Student: The target is a pyridoxamine 5'-phosphate oxidase N-terminal domain-containing protein from Candidatus Woesebacteria.

Target sequence: MGDLNKLAKEVIKKNQYLALSTVRADGKPWTCILAYIFDDNYNFYYVSLPTSEHSKHIEKSKNVSFAIYDSTQGFGLGAGLQVEAEAEKLNEEKIPEISKMYFERKYPYGNISNDFTVGLKKMIESGVYFFYKLTPIHIWINDPNVDTDRRVEVFAK

Starting minibinder: NEELLARVRFYAAEAEAEMRRGYPDGSPQAIVFIDYVRDVVKKAETGTADQRRAFIGDLREFIRQMQ

Here is the predicted structure of the unmutated complex.
Amino acid sequence: MGDLNKLAKEVIKKNQYLALSTVRADGKPWTCILAYIFDDNYNFYYVSLPTSEHSKHIEKSKNVSFAIYDSTQGFGLGAGLQVEAEAEKLNEEKIPEISKMYFERKYPYGNISNDFTVGLKKMIESGVYFFYKLTPIHIWINDPNVDTDRRVEVFAK
Amino acid sequence: NEELLARVRFYAAEAEAEMRRGYPDGSPQAIVFIDYVRDVVKKAETGTADQRRAFIGDLREFIRQMQ
Repeated sequence: MGDLNKLAKEVIKKNQYLALSTVRADGKPWTCILAYIFDDNYNFYYVSLPTSEHSKHIEKSKNVSFAIYDSTQGFGLGAGLQVEAEAEKLNEEKIPEISKMYFERKYPYGNISNDFTVGLKKMIESGVYFFYKLTPIHIWINDPNVDTDRRVEVFAK
Repeated sequence: NEELLARVRFYAAEAEAEMRRGYPDGSPQAIVFIDYVRDVVKKAETGTADQRRAFIGDLREFIRQMQ
């Protein structure tokens, strides 16, 4: 159990994008790919335009799911997370804290450029782009070190 | 290098088009975003190849964040 929590933390730290699933107004699923950050309690955050498809879906239904997965591993070797979560758009009071995390994260596939940082900060401070929070309800990992193909809940209370 | 500038201009136009799908022309959001994108193009006109590549990446990420 402790080893799987550690593995889950490593998956979170070593990846840059999550695949978010939202529910359309007609009940059909939608999937998008988002760069993410996380806090010490393993809540997740991303930036989007509130008029994006997934943002419009979240306005109607905050219940979402997402996956974080390293697709560069061979058969049976990759570790990945399946997450049941709630999504919410954050208000301006959260901008200083979340902005610091977003722009200071050491992204595994390359840091944010200085010009992108300036531009995105301007967009967020002007109310064009917003931070969104994904609050996990359940997080599961598949254990790559055992022969069983079982999903195990991590960070459970 | 000239091809990189053409790509900056292409993705700048695509970013403006995506913004207009979300917000009407003249809205505060569209004005702020379009002004930023045009500043990027202006910087790229005198930029190095590395700067132009970075701008291409930035613009593509903005487009992804809109969709």

Tutor: All structures and binding effects here are computed, and would need confirming by experiment.

Student: What does Phe55Gln + Asp58Leu + Phe62Ile do to the binder?

Tutor: All three sit in its third helix. Phe55 touches target Asp115, and Asp58 hydrogen-bonds to target Ser113 and the Phe116 backbone. Phe62 lies against target Phe116, Gly119, Leu120, Met123 and Tyr129. Predicted affinity decreases, and no reliable complex emerges. Losing both the hydrogen bonds and a broadly connected ring may be responsible.

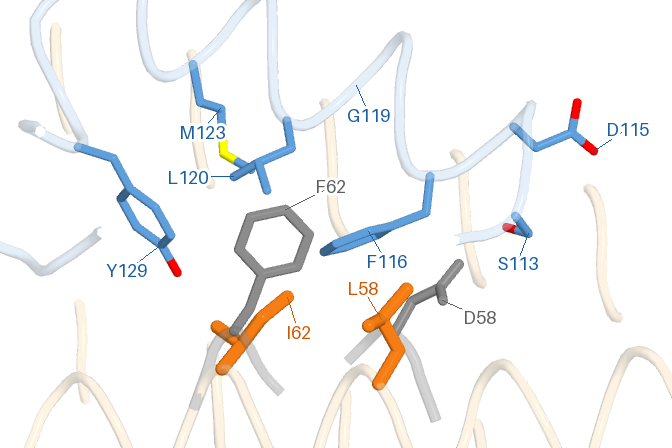
Phe62Ile and Asp58Leu near target Ser113, Phe116 and Met123, with old side chains gray, new ones orange and target residues blue. Throughout, dashed lines are the polar contacts of just the one model drawn; the description keeps to bonds found in a majority of the models.

Student: And Phe33Ile + Phe55Leu + Glu61Leu?

Tutor: Phe33, in the second helix, meets target Met123 and Tyr129, while Phe55 touches target Asp115 and Glu61 touches target Phe116. Computed binding goes down, with the binder's placement uncertain. The replacements are all hydrophobic, so shape may matter as well as greasiness.

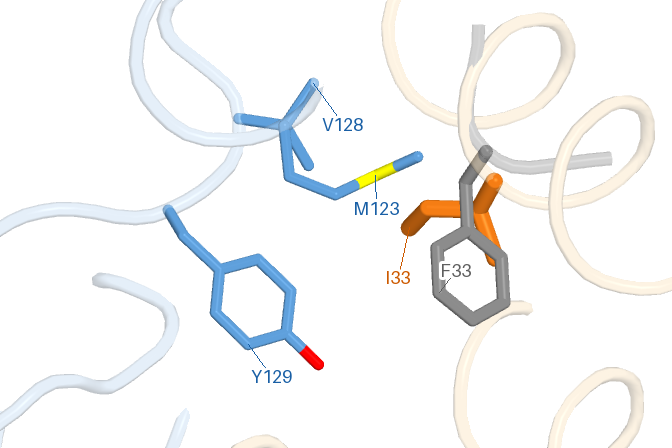
Phe33Ile beside target Met123, Val128 and Tyr129.

Student: What about Tyr23Arg + Asp58Arg + Met66Ala?

Tutor: Loop residue Tyr23 contacts target Leu49 and Thr51, Asp58 bonds to target Ser113 and Phe116, and Met66 touches target Leu49 and Tyr129. This mutant is predicted to bind more weakly and has no dependable pose. Removing two contacts with Leu49 could contribute.

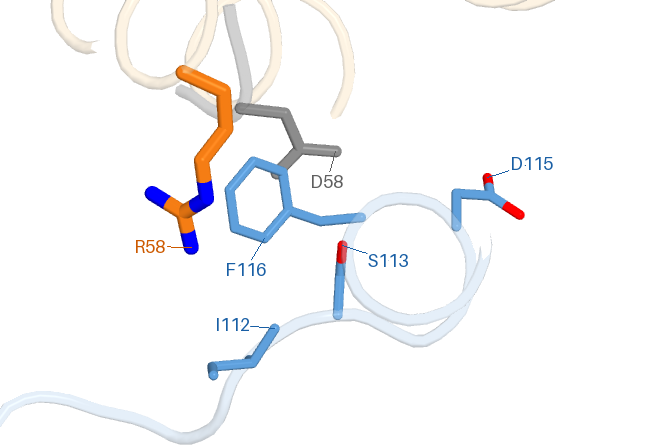
Asp58Arg near target Ser113, Asp115 and Phe116.

Student: How does Asp58Thr fare?

Tutor: Asp58 has those same bonds to target Ser113 and the Phe116 backbone. Predicted affinity increases greatly, and this becomes the working design. Thr58 keeps the backbone bond and rests against Phe116, although the Ser113 bond and a few contacts elsewhere disappear. Threonine probably suits the site because it removes a negative charge near target Asp115 while remaining short and able to hydrogen-bond, a combination leucine and arginine lack.

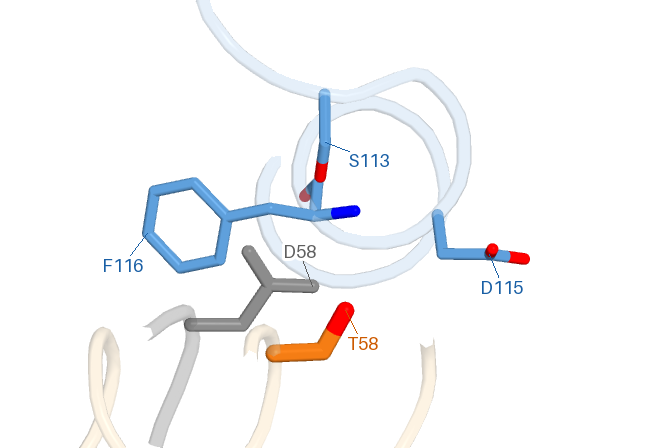
Asp58Thr among target Ser113, Asp115 and Phe116.

Student: What happens with Gln29Pro?

Tutor: Gln29, early in the second helix, touches target Val128. The change is predicted to be harmful. Proline keeps that contact and binder Val32 gains one with target Ser126, so the contacts don't explain the result.

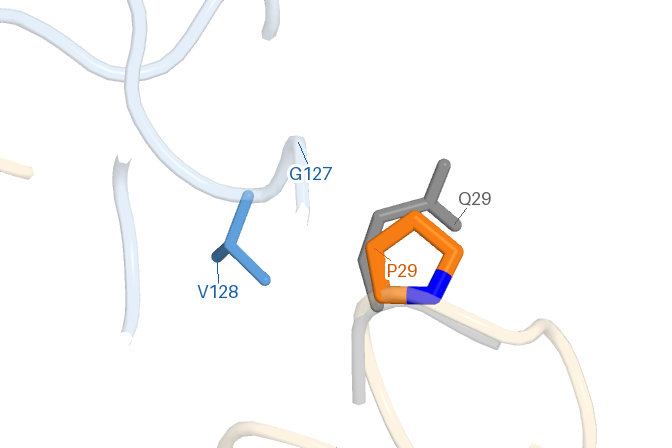
Gln29Pro beside target Gly127 and Val128.

Student: And Ala17Arg + Phe55Ser + Gln65Met?

Tutor: Ala17, in the first helix, has no lasting target contact. Phe55 now only grazes target Asp115, and Gln65, in the third helix, touches target Phe116. The modelled interface improves, and all three changes enter the working design. Met65 reaches target Val47, Phe116, Leu120 and Tyr129, and binder Thr58 gains a hydrogen bond to Asp115. Arg17 and Ser55 add no contacts. A flexible, nonpolar methionine filling that hydrophobic patch is the likeliest explanation, though it isn't tested alone.

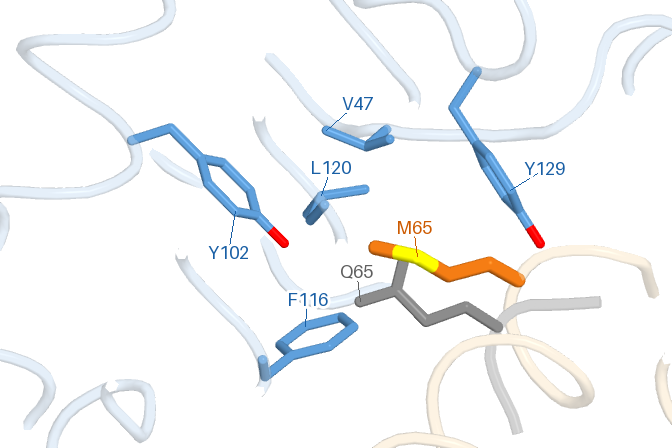
Gln65Met among target Val47, Phe116, Leu120 and Tyr129.

Student: What comes of Gly22Ala + Tyr36Ile + Glu61Lys?

Tutor: Gly22, ending the first helix, brushes target Thr51. Tyr36, in the second, covers target Gly119 and Met123, and Glu61 touches target Phe116. Computed binding drops sharply. The new residues keep those partners, and Ile36 adds target Lys122. Elsewhere, binder Met19 and Tyr23 shift from target Leu49 and Thr51 toward Val128, and binder Val32 loses target Met123. The binder may sit less well without a flat ring over Gly119.

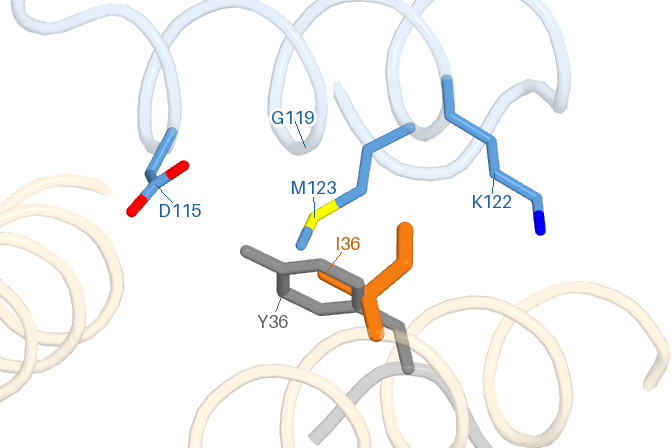
Tyr36Ile facing target Gly119, Lys122 and Met123.

Student: How about Phe62Glu + Arg64Val + Met65Gln?

Tutor: Phe62 and Met65 share target Phe116, Leu120 and Tyr129, while Arg64 just skims target Tyr17. Predicted affinity decreases steeply, and the model cannot place the binder reliably. Burying charged and polar groups against that hydrophobic patch is probably costly.

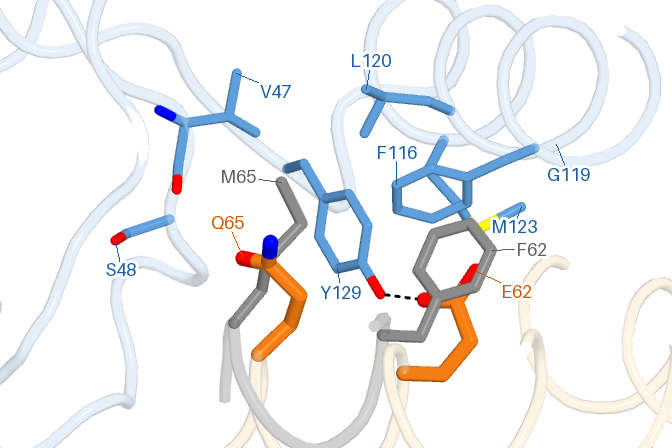
Met65Gln and Phe62Glu near target Val47, Phe116, Leu120 and Tyr129.

Student: What does Gln29Pro + Glu61Lys give?

Tutor: Gln29 touches target Val128, and Glu61 touches target Phe116. The pair is predicted to be helpful, and both join the working design. Each keeps its partner, so the contacts offer no explanation. Lysine might favor nearby target Asp115, but both changes appeared in earlier losing mutants, so context seems to matter.

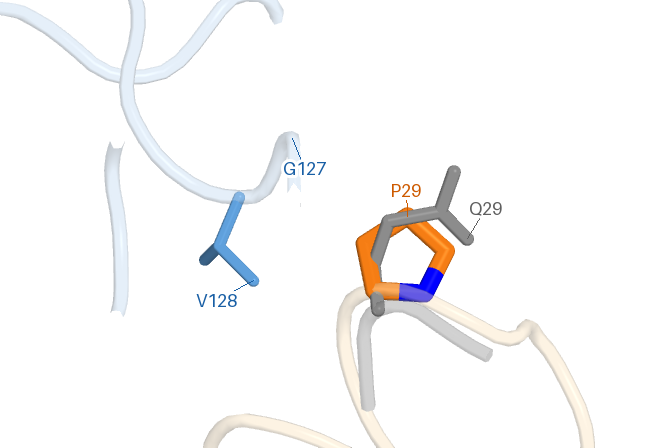
Gln29Pro next to target Gly127 and Val128.

Student: And Val32Met + Met66Val?

Tutor: Val32, in the second helix, meets target Met123 and Val128. Met66 touches target Leu49, and its backbone bonds to target Ser52. The modelled interface deteriorates. Val66 keeps both interactions, but Met32 trades its partners for target Ser126. Binder Phe62 also loses a backbone bond to target Tyr129, and binder Lys43 approaches the like-charged target Lys122. Methionine may be too long for valine's niche.

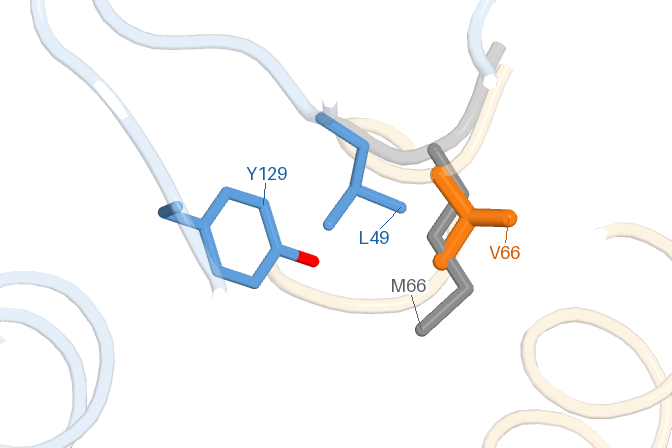
Met66Val beside target Leu49 and Tyr129.

Student: What is the effect of Arg64Ala + Met65Glu + Met66Phe?

Tutor: Arg64 has no persistent contact, Met65 fills the patch around target Val47 and Leu120, and Met66 lies on target Leu49. The mutant is predicted to bind far more weakly, without a trustworthy pose. A carboxylate in Met65's nonpolar surroundings is a plausible cause.

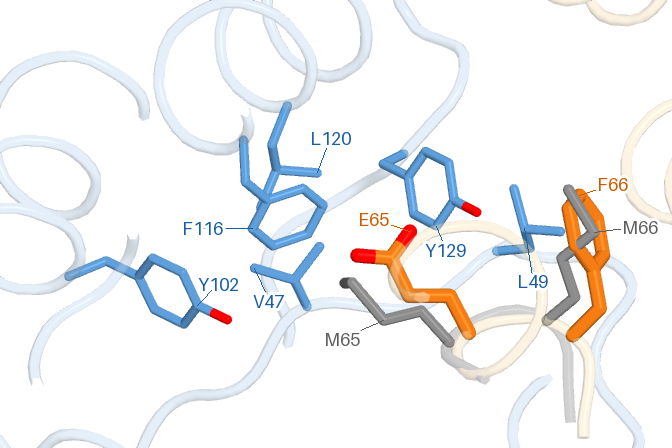
Met65Glu and Met66Phe overlaid on the working design's pose, near target Val47, Leu49, Phe116 and Tyr129.

Student: And Phe33Tyr + Phe62Trp + Arg64Met?

Tutor: Both phenylalanines contact target Met123 and Tyr129, whereas Arg64 has no regular partner. Computed binding goes down a long way, and the complex is uncertain. The rings stay aromatic but grow, perhaps beyond the space available.

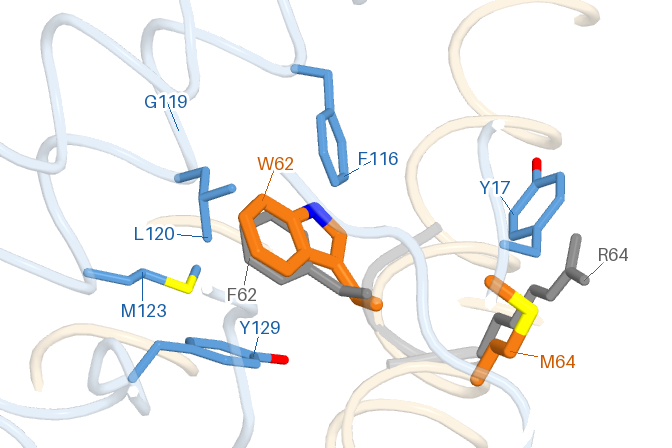
Phe62Trp and Arg64Met with target Tyr17, Phe116, Met123 and Tyr129.

Student: What about Met19Asp + Gly22Leu + Phe33Gly?

Tutor: Met19, in the first helix, rests on target Leu49. Gly22 grazes target Thr51, and Phe33 meets target Met123 and Tyr129. Predicted affinity falls heavily, leaving no convincing arrangement. Two hydrophobic side chains are gone, and glycine may also loosen the second helix.

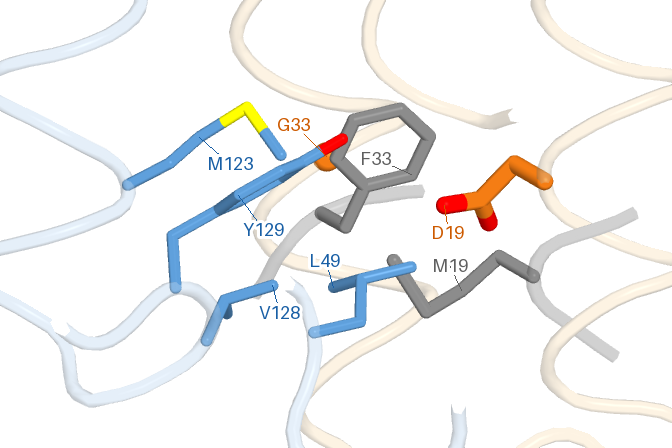
Phe33Gly and Met19Asp near target Leu49, Met123 and Tyr129.

Student: How does Gly22Asn + Val32Leu + Ala54Thr do?

Tutor: Gly22 brushes target Thr51, Val32 meets target Met123 and Val128, and Ala54, in the third helix, touches target Asp115. The combination is predicted to be harmful. Asn22 reaches target Leu49 and hydrogen-bonds to Thr51, and Thr54 keeps Asp115. However, Leu32 only skims valine's partners, binder Thr58 loses its bond to target Phe116, and binder Met19 loses Leu49. Those losses may outweigh the gains.

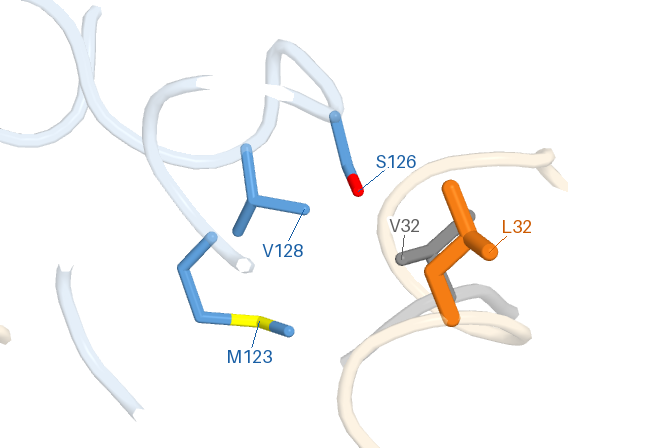
Val32Leu near target Met123, Ser126 and Val128.

Student: And Pro29Val + Tyr36Leu + Phe62Asp?

Tutor: Pro29 touches target Val128, Tyr36 covers target Gly119 and Met123, and Phe62 sits amid the hydrophobic patch. The modelled interface deteriorates badly, with no well-defined pose. Two rings are lost, and aspartate would probably bury a charge.

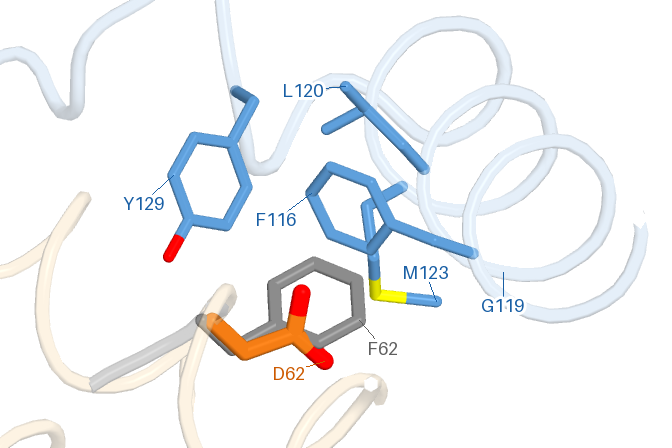
Phe62Asp overlaid on the working design's pose, among target Phe116, Leu120, Met123 and Tyr129.

Student: What does Tyr23Lys + Tyr36Gln + Ala54Val do?

Tutor: Tyr23 lies against target Thr51, Tyr36 against target Gly119 and Met123, and Ala54 against target Asp115. This mutant is predicted to bind much more weakly, and its position is unresolved. Flexible polar chains may be poor substitutes for the tyrosines' broad faces.

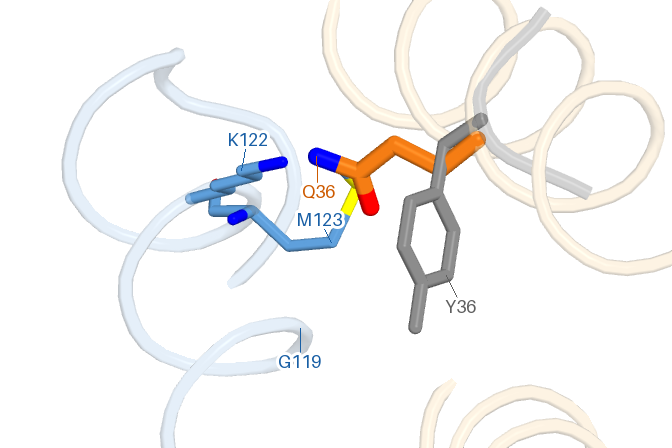
Tyr36Gln overlaid on the working design's pose, beside target Gly119, Lys122 and Met123.

Student: How about Val32His + Ala54Tyr + Phe62Ser?

Tutor: Val32 and Phe62 both contact target Met123, and Ala54 touches target Asp115. Computed binding plunges, and no reliable complex forms. Serine likely leaves a cavity, while the other two add bulk where small residues sat.

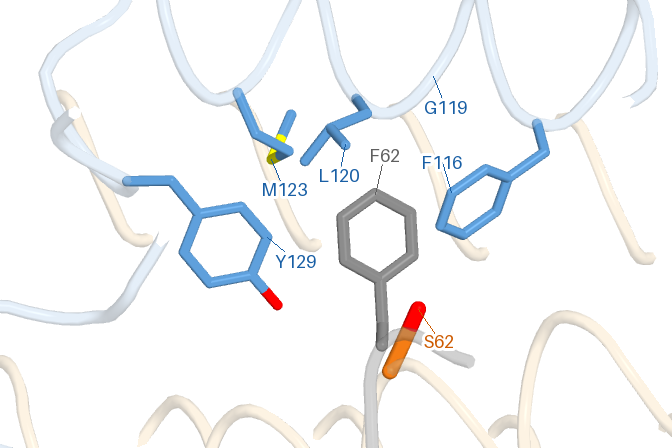
Phe62Ser among target Phe116, Leu120, Met123 and Tyr129.

Student: And Gly22Arg + Tyr23Glu + Thr58Asp?

Tutor: Gly22 and Tyr23 adjoin target Thr51, and Thr58 hydrogen-bonds to target Asp115 and the Phe116 backbone. Predicted affinity decreases greatly. Arg22 and Glu23 make only glancing contact. Asp58 still touches Phe116 but forms neither bond, and binder Ala54 loses Asp115. That fits the proposed repulsion between the two aspartates, though the other changes may contribute.

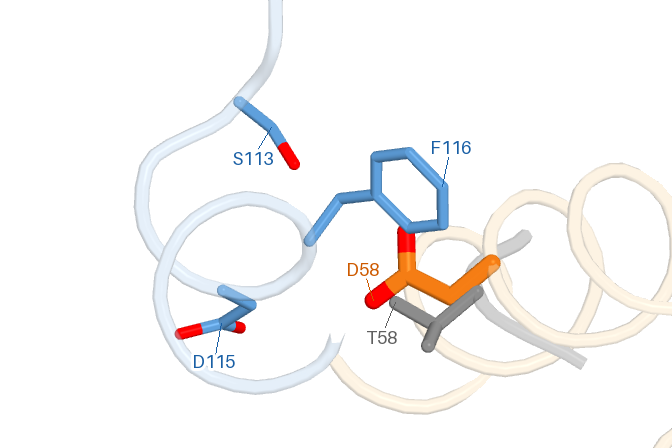
Thr58Asp near target Ser113, Asp115 and Phe116.

Student: What happens with Gly22His + Ser27Asp + Lys61Glu?

Tutor: Gly22 grazes target Thr51, loop residue Ser27 has no lasting contact, and Lys61 touches target Phe116. The mutant is predicted to bind more tightly and becomes the working design. His22 lies against target Leu49 and Thr51 and hydrogen-bonds to Thr51. Asp27 makes no steady contact, and Glu61 keeps Phe116. Histidine may supply the gain, but asparagine made the same contacts in a losing mutant, so the credit is uncertain.

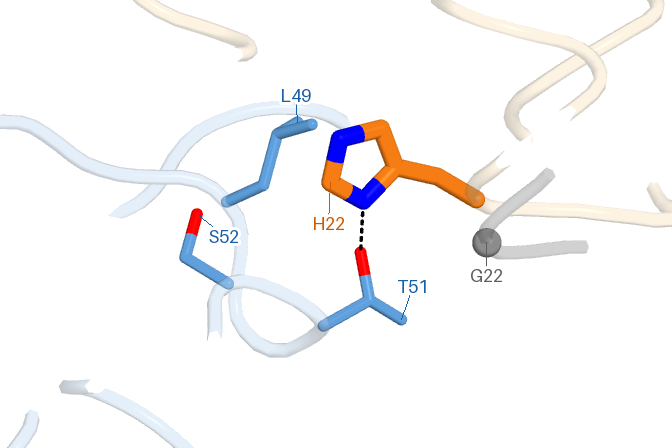
Gly22His beside target Leu49, Thr51 and Ser52.

Student: Which design is best overall?

Tutor: That one. It carries Ala17Arg + Gly22His + Ser27Asp + Gln29Pro + Phe55Ser + Asp58Thr + Gln65Met, and is predicted to bind far more tightly than the start, with a confidently modelled interface.

Final sequence: NEELLARVRFYAAEAEREMRRHYPDGDPPAIVFIDYVRDVVKKAETGTADQRRASIGTLREFIRMMQ

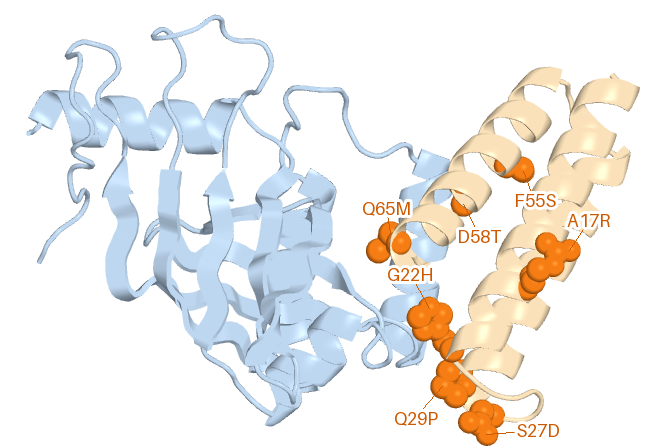
The final complex, with the target pale blue, the binder pale orange and side chains that differ from the start as orange spheres.

Student: So what does this target want from a binder?

Tutor: The predictions favor hydrophobic coverage of target Val47, Phe116, Leu120, Met123 and Tyr129, supplied by binder Phe62 and Met65. Around them, they favor aromatic Phe33 and Tyr36 and compact Val32 against target Met123, with Met19 and Met66 on target Leu49.

The best-supported single lesson is a small, neutral hydrogen-bonding residue, threonine, at binder position 58, beside target Asp115 and the Phe116 backbone. At target Thr51, the predictions lean toward binder Tyr23 and His22. Position 61 accepts either charge.

They disfavor aspartate at 58, acidic residues at 62 or 65, larger residues at 32, and replacing the rings at 23, 33, 36 or 62. Apart from position 58, these warnings rest on combined changes, so each is tentative.